Student: A site made largely of β-strands poses a mixed chemical problem: backbone groups and hydroxyls need hydrogen-bond partners, while the nonpolar side chains beside them need cover from water. How does a 67-residue minibinder manage that on the ChsH2 C-terminal OB-fold domain-containing protein from Pseudomonadota?

The target is: MNITKYEGGHVGDFAEGLVLQGARILASGEVRFPPPEFLHGEGVVEPLSLGITGRLYTYTTVHPGKAPAYSLAMVDFDYGLRAFGRLVWEGDTAPAIGAVVRAVPFALSDGTSDYAFEPLKGDAA

The starting binder is: GKRYYPVYVVQNYELSKGRSVELEDEVLVEVLESTSEAAVYRLLVQVVPRINEKQAKEAEEIDKLLN

Folding the sequences together gives this model.
């Protein structure tokens, strides 16, 4: 049995910005996010864009002891897929449940890149 | 050594008819004392979704009781 690493990643770039990327497993038609890390046998997967925006399904405010609180969100996208990531916003008021959000680059404290969700800017709402 | 890193999870769920419910849980994360904040964050990204799925089902049950 061959096991190979999937090289597609979970983030794509578009002219309009960062887009999360899942996978469609061609043999079964199954879709998933994040994409699998490894492919078994001669399995073929197709990259699957989750689109520019999703909808905030819920979020959790994490209080990690003495460190500052931060928020993590579940976001619904097309294909029935959910993505989980940091939630950030400007100002005092958190986004409402159901708000339209987009993925943006987010750097962890160790300098590695990740993504966060933010509501669309107020002028565009 | 090791330590427990308590993380308090507070989640807001929208119910029908414009209501909402706030659900709380506490997660104890066992880490090495040297574990970085970034490493703790990566662990939370794996753990919190499981709590969210459990609490989403609980919110659905509360919504049924209120309707």
């Amino acid at each position: 049995m061959n096991i190979t690493k999937y090289e597609g990643g979970h983030v794509g770039d578009f002219a309009e910005g960062l887009v999360l990327q899942g996978a469609r497993i061609l043999a079964s038609g199954e879709v998933r996010f994040p994409p699998p890390e490894f492919l078994h046998g001669e399995g073929v997967v197709e990259p699957l864009s989750l689109g520019i925006t999703g909808r905030l399904y819920t979020y959790t405010t994490v209080h990690p002891g003495k460190a500052p609180a931060y928020s993590l969100a579940m976001v619904d996208f097309d294909y029935g897929l959910r993505a989980f990531g940091r939630l950030v916003w400007e100002g005092d008021t958190a986004p409402a449940i159901g708000a339209v959000v987009r993925a943006v680059p987010f750097a962890l404290s160790d300098g590695t890149s990740d993504y966060a969700f933010e509501p669309l800017k107020g002028d565009a709402a | 050594g090791k330590r427990y890193y308590p993380v308090y999870v507070v989640q807001n769920y929208e119910l029908s008819k414009g209501r909402s419910v706030e659900l709380e849980d506490e997660v104890l994360v066992e880490v090495l004392e040297s574990t970085s904040e970034a490493a703790v964050y990566r662990l939370l990204v794996q753990v919190v979704p499981r709590i969210n799925e459990k609490q989403a089902k609980e919110a659905e049950e509360i919504d049924k009781l209120l309707n």

Tutor: It presents one strand and one helix to the site. Every structure and change in binding here is a prediction, not a measurement. Each mutant is compared with the incumbent, the best design so far, and its mutation is carried forward only if it ranks higher.

Student: Binder L44, on the helix, only grazes target V62, Y70, L72 and F84. How would L44I change the interaction?

Tutor: It is predicted to weaken it. The mutant cannot be placed reliably on the target, so there are no new contacts to read. Isoleucine branches next to the backbone, which may suit this helical position less well.

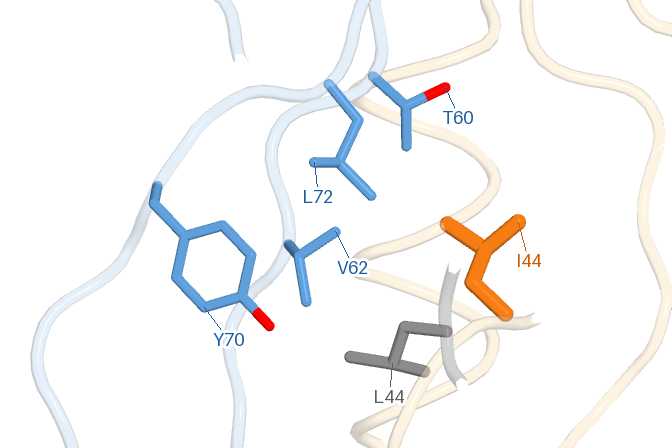
L44I is overlaid on the earlier design's pose, with the old side chain gray, the new one orange, and target T60, V62, Y70 and L72 blue. Here and below, any dashes link polar atoms that lie close in one sampled model; only those that persist from model to model count as bonds in the text.

Student: On the binder strand, V10 makes a backbone-to-backbone hydrogen bond with target T61. Is V10S harmful or helpful to the complex?

Tutor: Neither; the prediction is roughly neutral. S10 merely brushes target Y59 and T60, the T61 bond goes, and binder Y13 leaves target T58. Those contacts seem dispensable here.

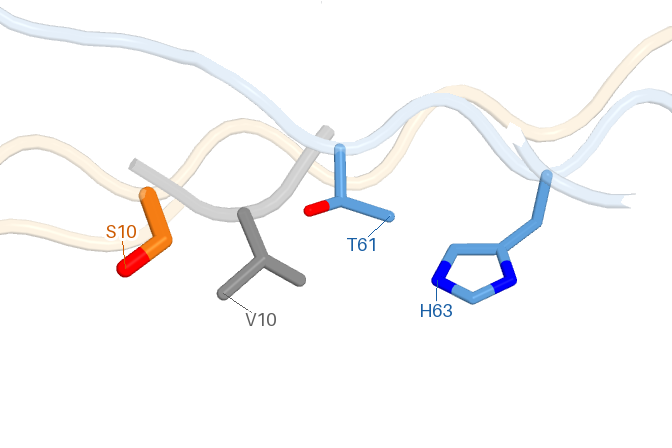
V10S is shown with target T61 and H63.

Student: E37, on the binder helix, lies just within reach of target A67 and S109. Is the E37R mutant a stronger binder than the incumbent?

Tutor: No, it is predicted to be weaker, and no dependable bound arrangement emerges. Reversing the charge may upset the local electrostatics, but such faint original contacts don't explain the loss.

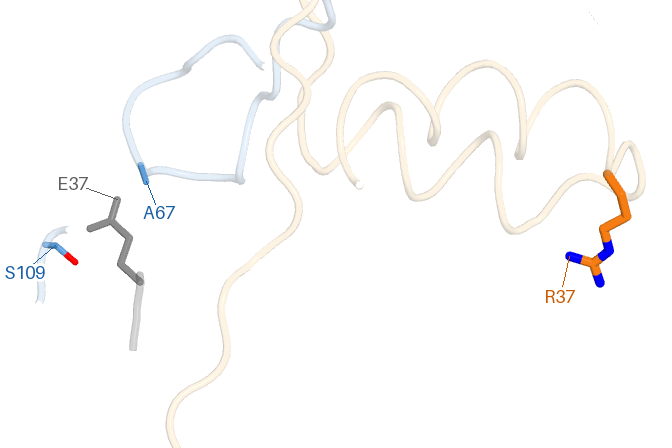
E37R is overlaid on the earlier design's pose, near target A67 and S109.

Student: Binder N52, further along the helix, hydrogen-bonds to target T60 and rests against M74. If the incumbent acquired N52M, which way would binding move?

Tutor: Upward, by prediction, and this mutant becomes the incumbent. M52 lies across target T58, Y59, T60, M74 and F84. A flexible nonpolar chain probably covers this patch well enough to repay the lost hydrogen bond. Binder P6 and V10 also gain backbone hydrogen bonds to target G65 and T60, respectively, and binder V48 shifts from target T60 to V62.

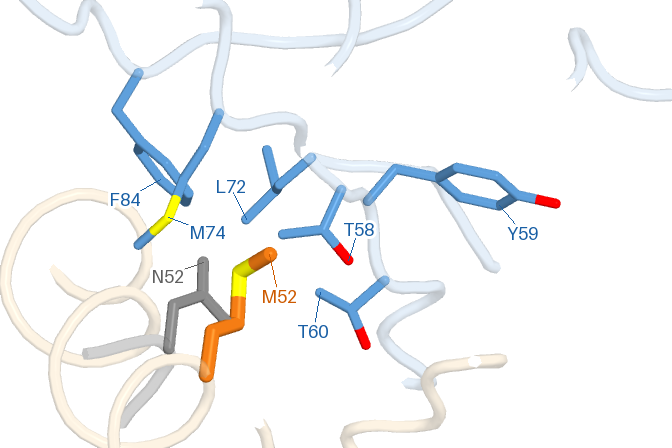
N52M is shown among target T58, Y59, T60, L72, M74 and F84.

Student: The backbone of binder V10 now bonds to both target T60 and T61. In which direction does V10S push binding in this setting?

Tutor: Nowhere; computed binding stays put. S10 keeps the T60 bond, although backbone pairing with target T61, H63 and G65 disappears. The surviving bond uses the binder's backbone, which may be why serine can stand in.

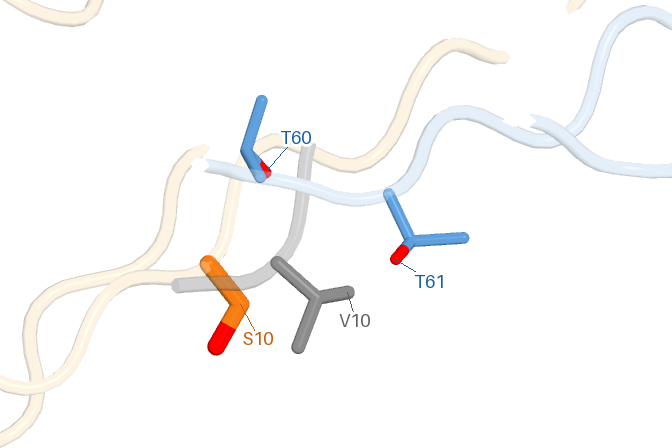
V10S is shown beside target T60 and T61.

Student: Its strand neighbor V9 sits against target T60. How would V9M change the interaction?

Tutor: No change is expected. M9 still meets T60, binder N12 gains contacts with target T58 and I97, and binder Y13 reaches target Y57. Backbone pairing with target T61, H63 and G65 is lost, so the gains and losses may cancel.

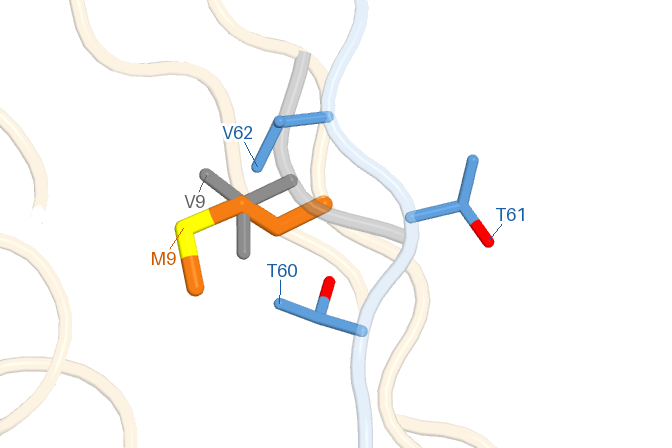
V9M is shown with target T60, T61 and V62.

Student: Binder P6, early in the strand, shares a backbone hydrogen bond with target G65. Does P6S help or harm the complex?

Tutor: Neither, as modelled. S6 pairs with target H63 instead, while binder Y8 and V10 lose their bonds to target H63 and T61. The strand seems able to rearrange its bonding at little cost.

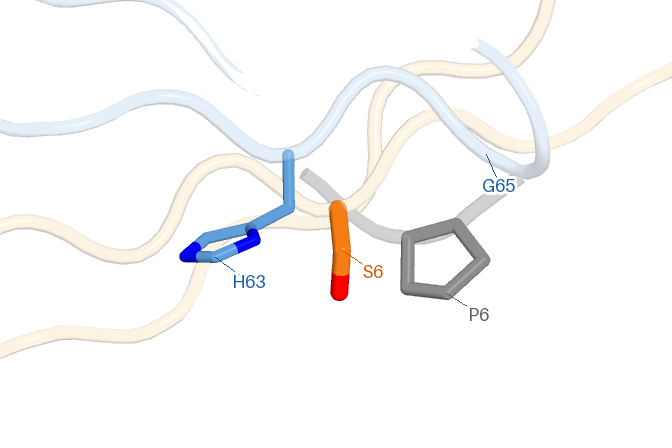
P6S is shown near target H63 and G65.

Student: P49, within the binder helix, touches target F84. Does the P49Q mutant bind more strongly than the incumbent?

Tutor: Yes, it is predicted to be stronger, so P49Q is kept alongside N52M. Q49 still touches F84, while binder Y13, V45 and A56 gain contacts with target Y57, L72 and M74, respectively. Proline lacks the backbone NH that a helix uses for hydrogen bonding, so glutamine plausibly lets the helix seat better. The gain comes despite lost backbone pairing with target T61, H63 and G65.

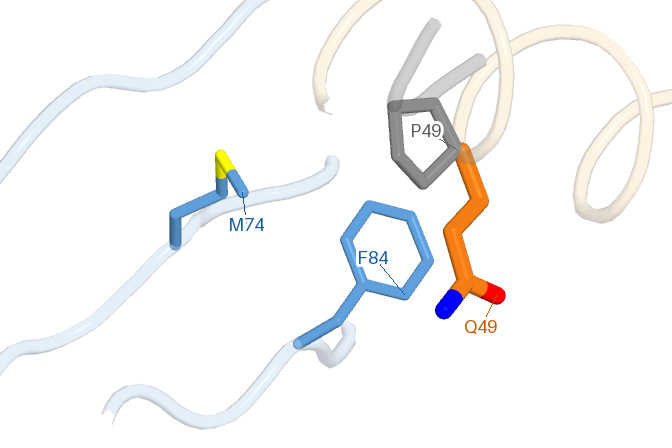
P49Q is shown with target M74 and F84.

Student: Y5, on the binder strand, leans on target P64. Suppose the incumbent acquires Y5H: where does binding go?

Tutor: Probably nowhere; the prediction stays flat. H5 has no lasting contact with the target, suggesting that the tyrosine ring against proline contributes little.

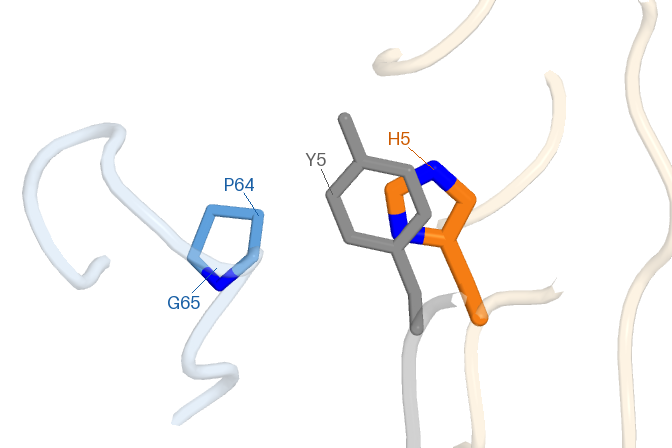
Y5H is shown near target P64 and G65.

Student: R42, on the binder helix, forms a salt bridge with target D110 and a hydrogen bond with T112. Which way does R42P push binding?

Tutor: Sharply downward, in the prediction. P42 holds on to nothing on the target, and binder A38 also loses target D110. Proline removes the charged group and probably distorts the helix, and this mutant cannot separate those effects.

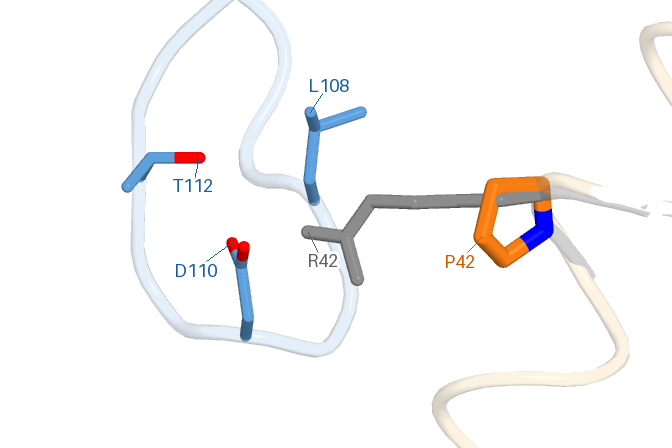
R42P is shown with target L108, D110 and T112.

Student: Binder V48, also helical, nestles against target V62 and L72. What would V48E do to the interaction?

Tutor: It is predicted to weaken it greatly, leaving no trustworthy placement of the binder. The likely cause is the cost of stripping water from a carboxylate to set it against nonpolar side chains.

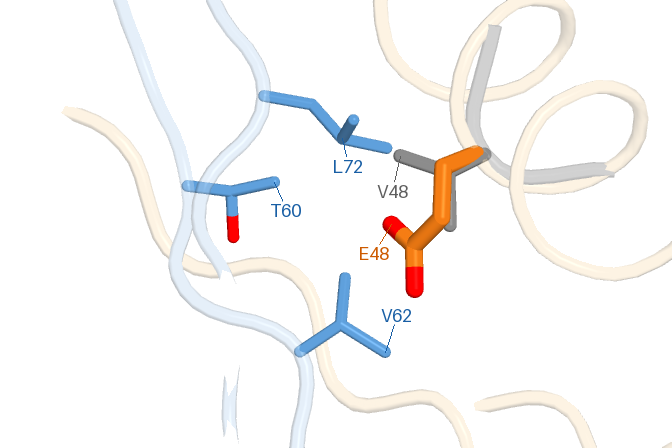
V48E is shown with target T60, V62 and L72.

Student: Binder V9 still contacts target T60. With Q49 in place, is V9M harmful or helpful?

Tutor: It is computed to be about neutral. M9 keeps that contact and binder E14 reaches target I97, but binder V10, V48 and M52 lose contacts with target T60, V62 and L72, respectively. The longer side chain apparently finds nothing more to cover.

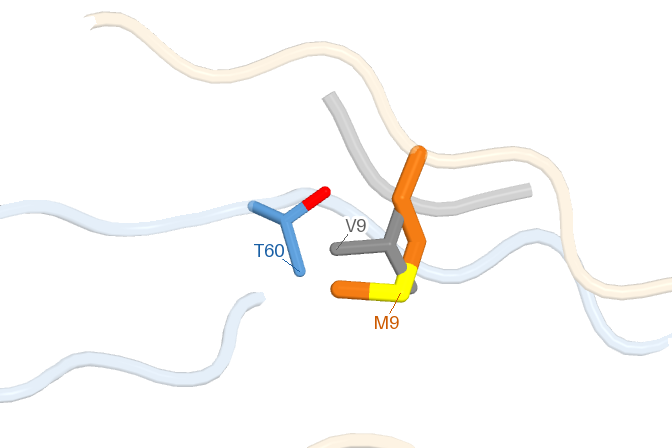
V9M is shown beside target T60.

Student: Q11, on the binder strand, lies against target T58. Is the Q11M mutant a stronger binder than the incumbent?

Tutor: No, the two are predicted to be equivalent. M11 spreads over target T58, Y59 and T60, but those same contacts of binder V10, V48 and M52 drop away. Wider coverage here may be offset by a poorer fit nearby.

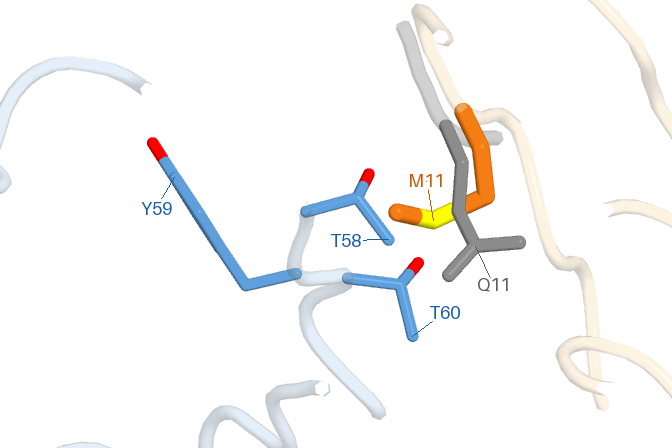
Q11M is shown with target T58, Y59 and T60.

Student: Binder P6 now only skims target H63. If the incumbent took on P6R, which way would binding move?

Tutor: It is expected to stay level. R6 finds no steady partner on the target. With serine also neutral, this strand position seems to ask little of its side chain.

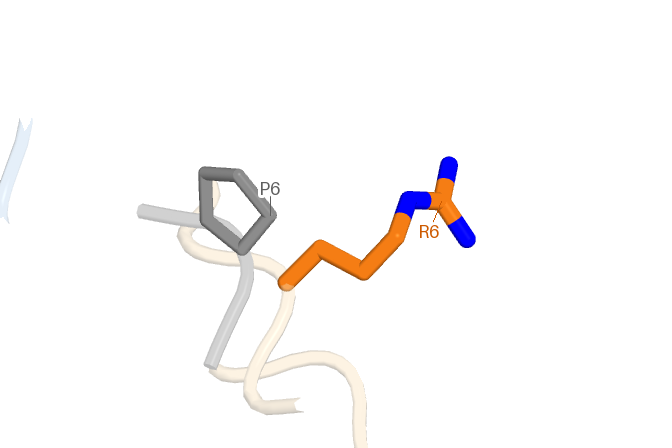
P6R is shown with no target residue close enough to draw.

Student: Back at binder Q11, with its contact to target T58, in which direction does Q11A push binding?

Tutor: Strongly upward, by prediction, and Q11A joins the incumbent. A11 itself hardly reaches target T58 and Y59. Elsewhere, binder E14, R42 and V48 gain contacts with target I97, L108 and F84, respectively, while V48 leaves target V62 and binder M52 leaves target L72 and A73. Since methionine is neutral here, removing the polar amide seems insufficient. A small side chain may let the surrounding interface settle better.

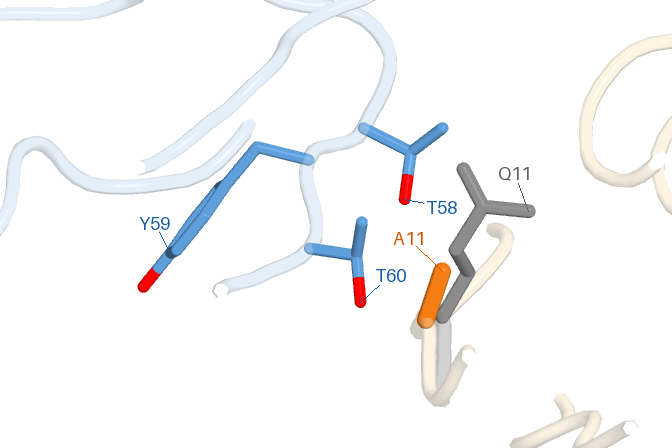
Q11A is shown with target T58, Y59 and T60.

Student: On the binder helix, L44 now makes glancing contact with target P64 and Y70. How would L44F change the interaction?

Tutor: It likely wouldn't, according to the prediction. F44 presses on target P64 as binder Y5 comes off it, apparently trading one ring for another. With phenylalanine tolerated and isoleucine disfavored, branching near the backbone may matter more than bulk, though the two mutants have different backgrounds.

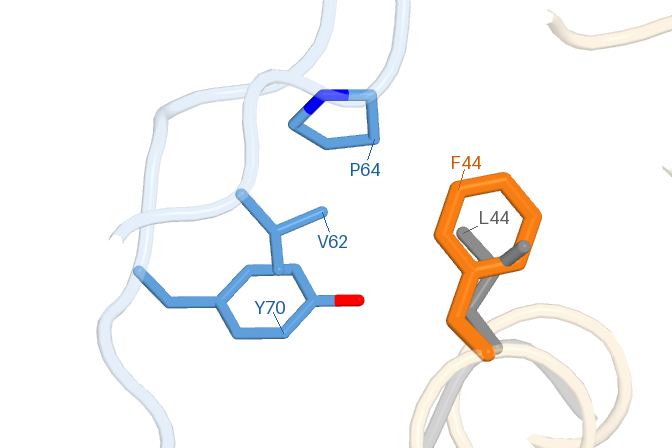
L44F is shown with target V62, P64 and Y70.

Student: E14, on the binder strand, rests on target I97. Is E14Q helpful or harmful?

Tutor: Neither; predicted binding is about the same. Q14 keeps the I97 contact, which presumably depends on the similar shape of the two side chains more than on charge.

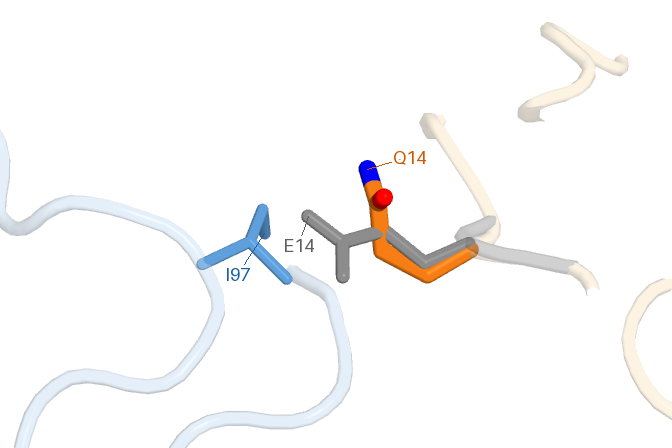
E14Q is shown beside target I97.

Student: Which design comes out best overall?

Tutor: The one carrying N52M, P49Q and Q11A. It is predicted to bind far better than the starting design, and its interface is modelled with confidence.

Its sequence is: GKRYYPVYVVANYELSKGRSVELEDEVLVEVLESTSEAAVYRLLVQVVQRIMEKQAKEAEEIDKLLN

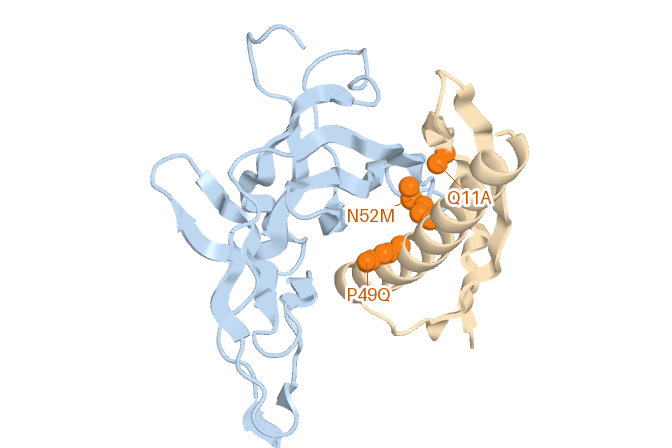
The final complex is shown with the target pale blue, the binder pale orange, and the side chains changed by Q11A, P49Q and N52M as orange spheres.

Student: So what does this target want from a binder?

Tutor: The predictions favor a helix with a nonpolar face: binder V45 and V48 over target L72 and F84, and a long, flexible M52 spanning target T58, Y59, T60, M74 and F84. Earlier on that helix, binder R42 supplies a positive charge for target D110 and a hydrogen bond to T112, while the ring of binder Y41 covers target Y70, R86 and L108. The roles of Y41 and V45 rest on modelled contacts alone, since no mutant probes them.

Along the binder strand, the backbones of V10 and N12 bond to target T60 and T58, and binder Y13 covers target Y57 and T58. The predictions favor a small side chain at binder position 11, and are indifferent to the mutations tried at 5, 6, 9, 10 and 14, even when contacts are added. In the binder helix, they favor avoiding proline at 42 and 49, a negative charge at 48, isoleucine at 44 and arginine at 37.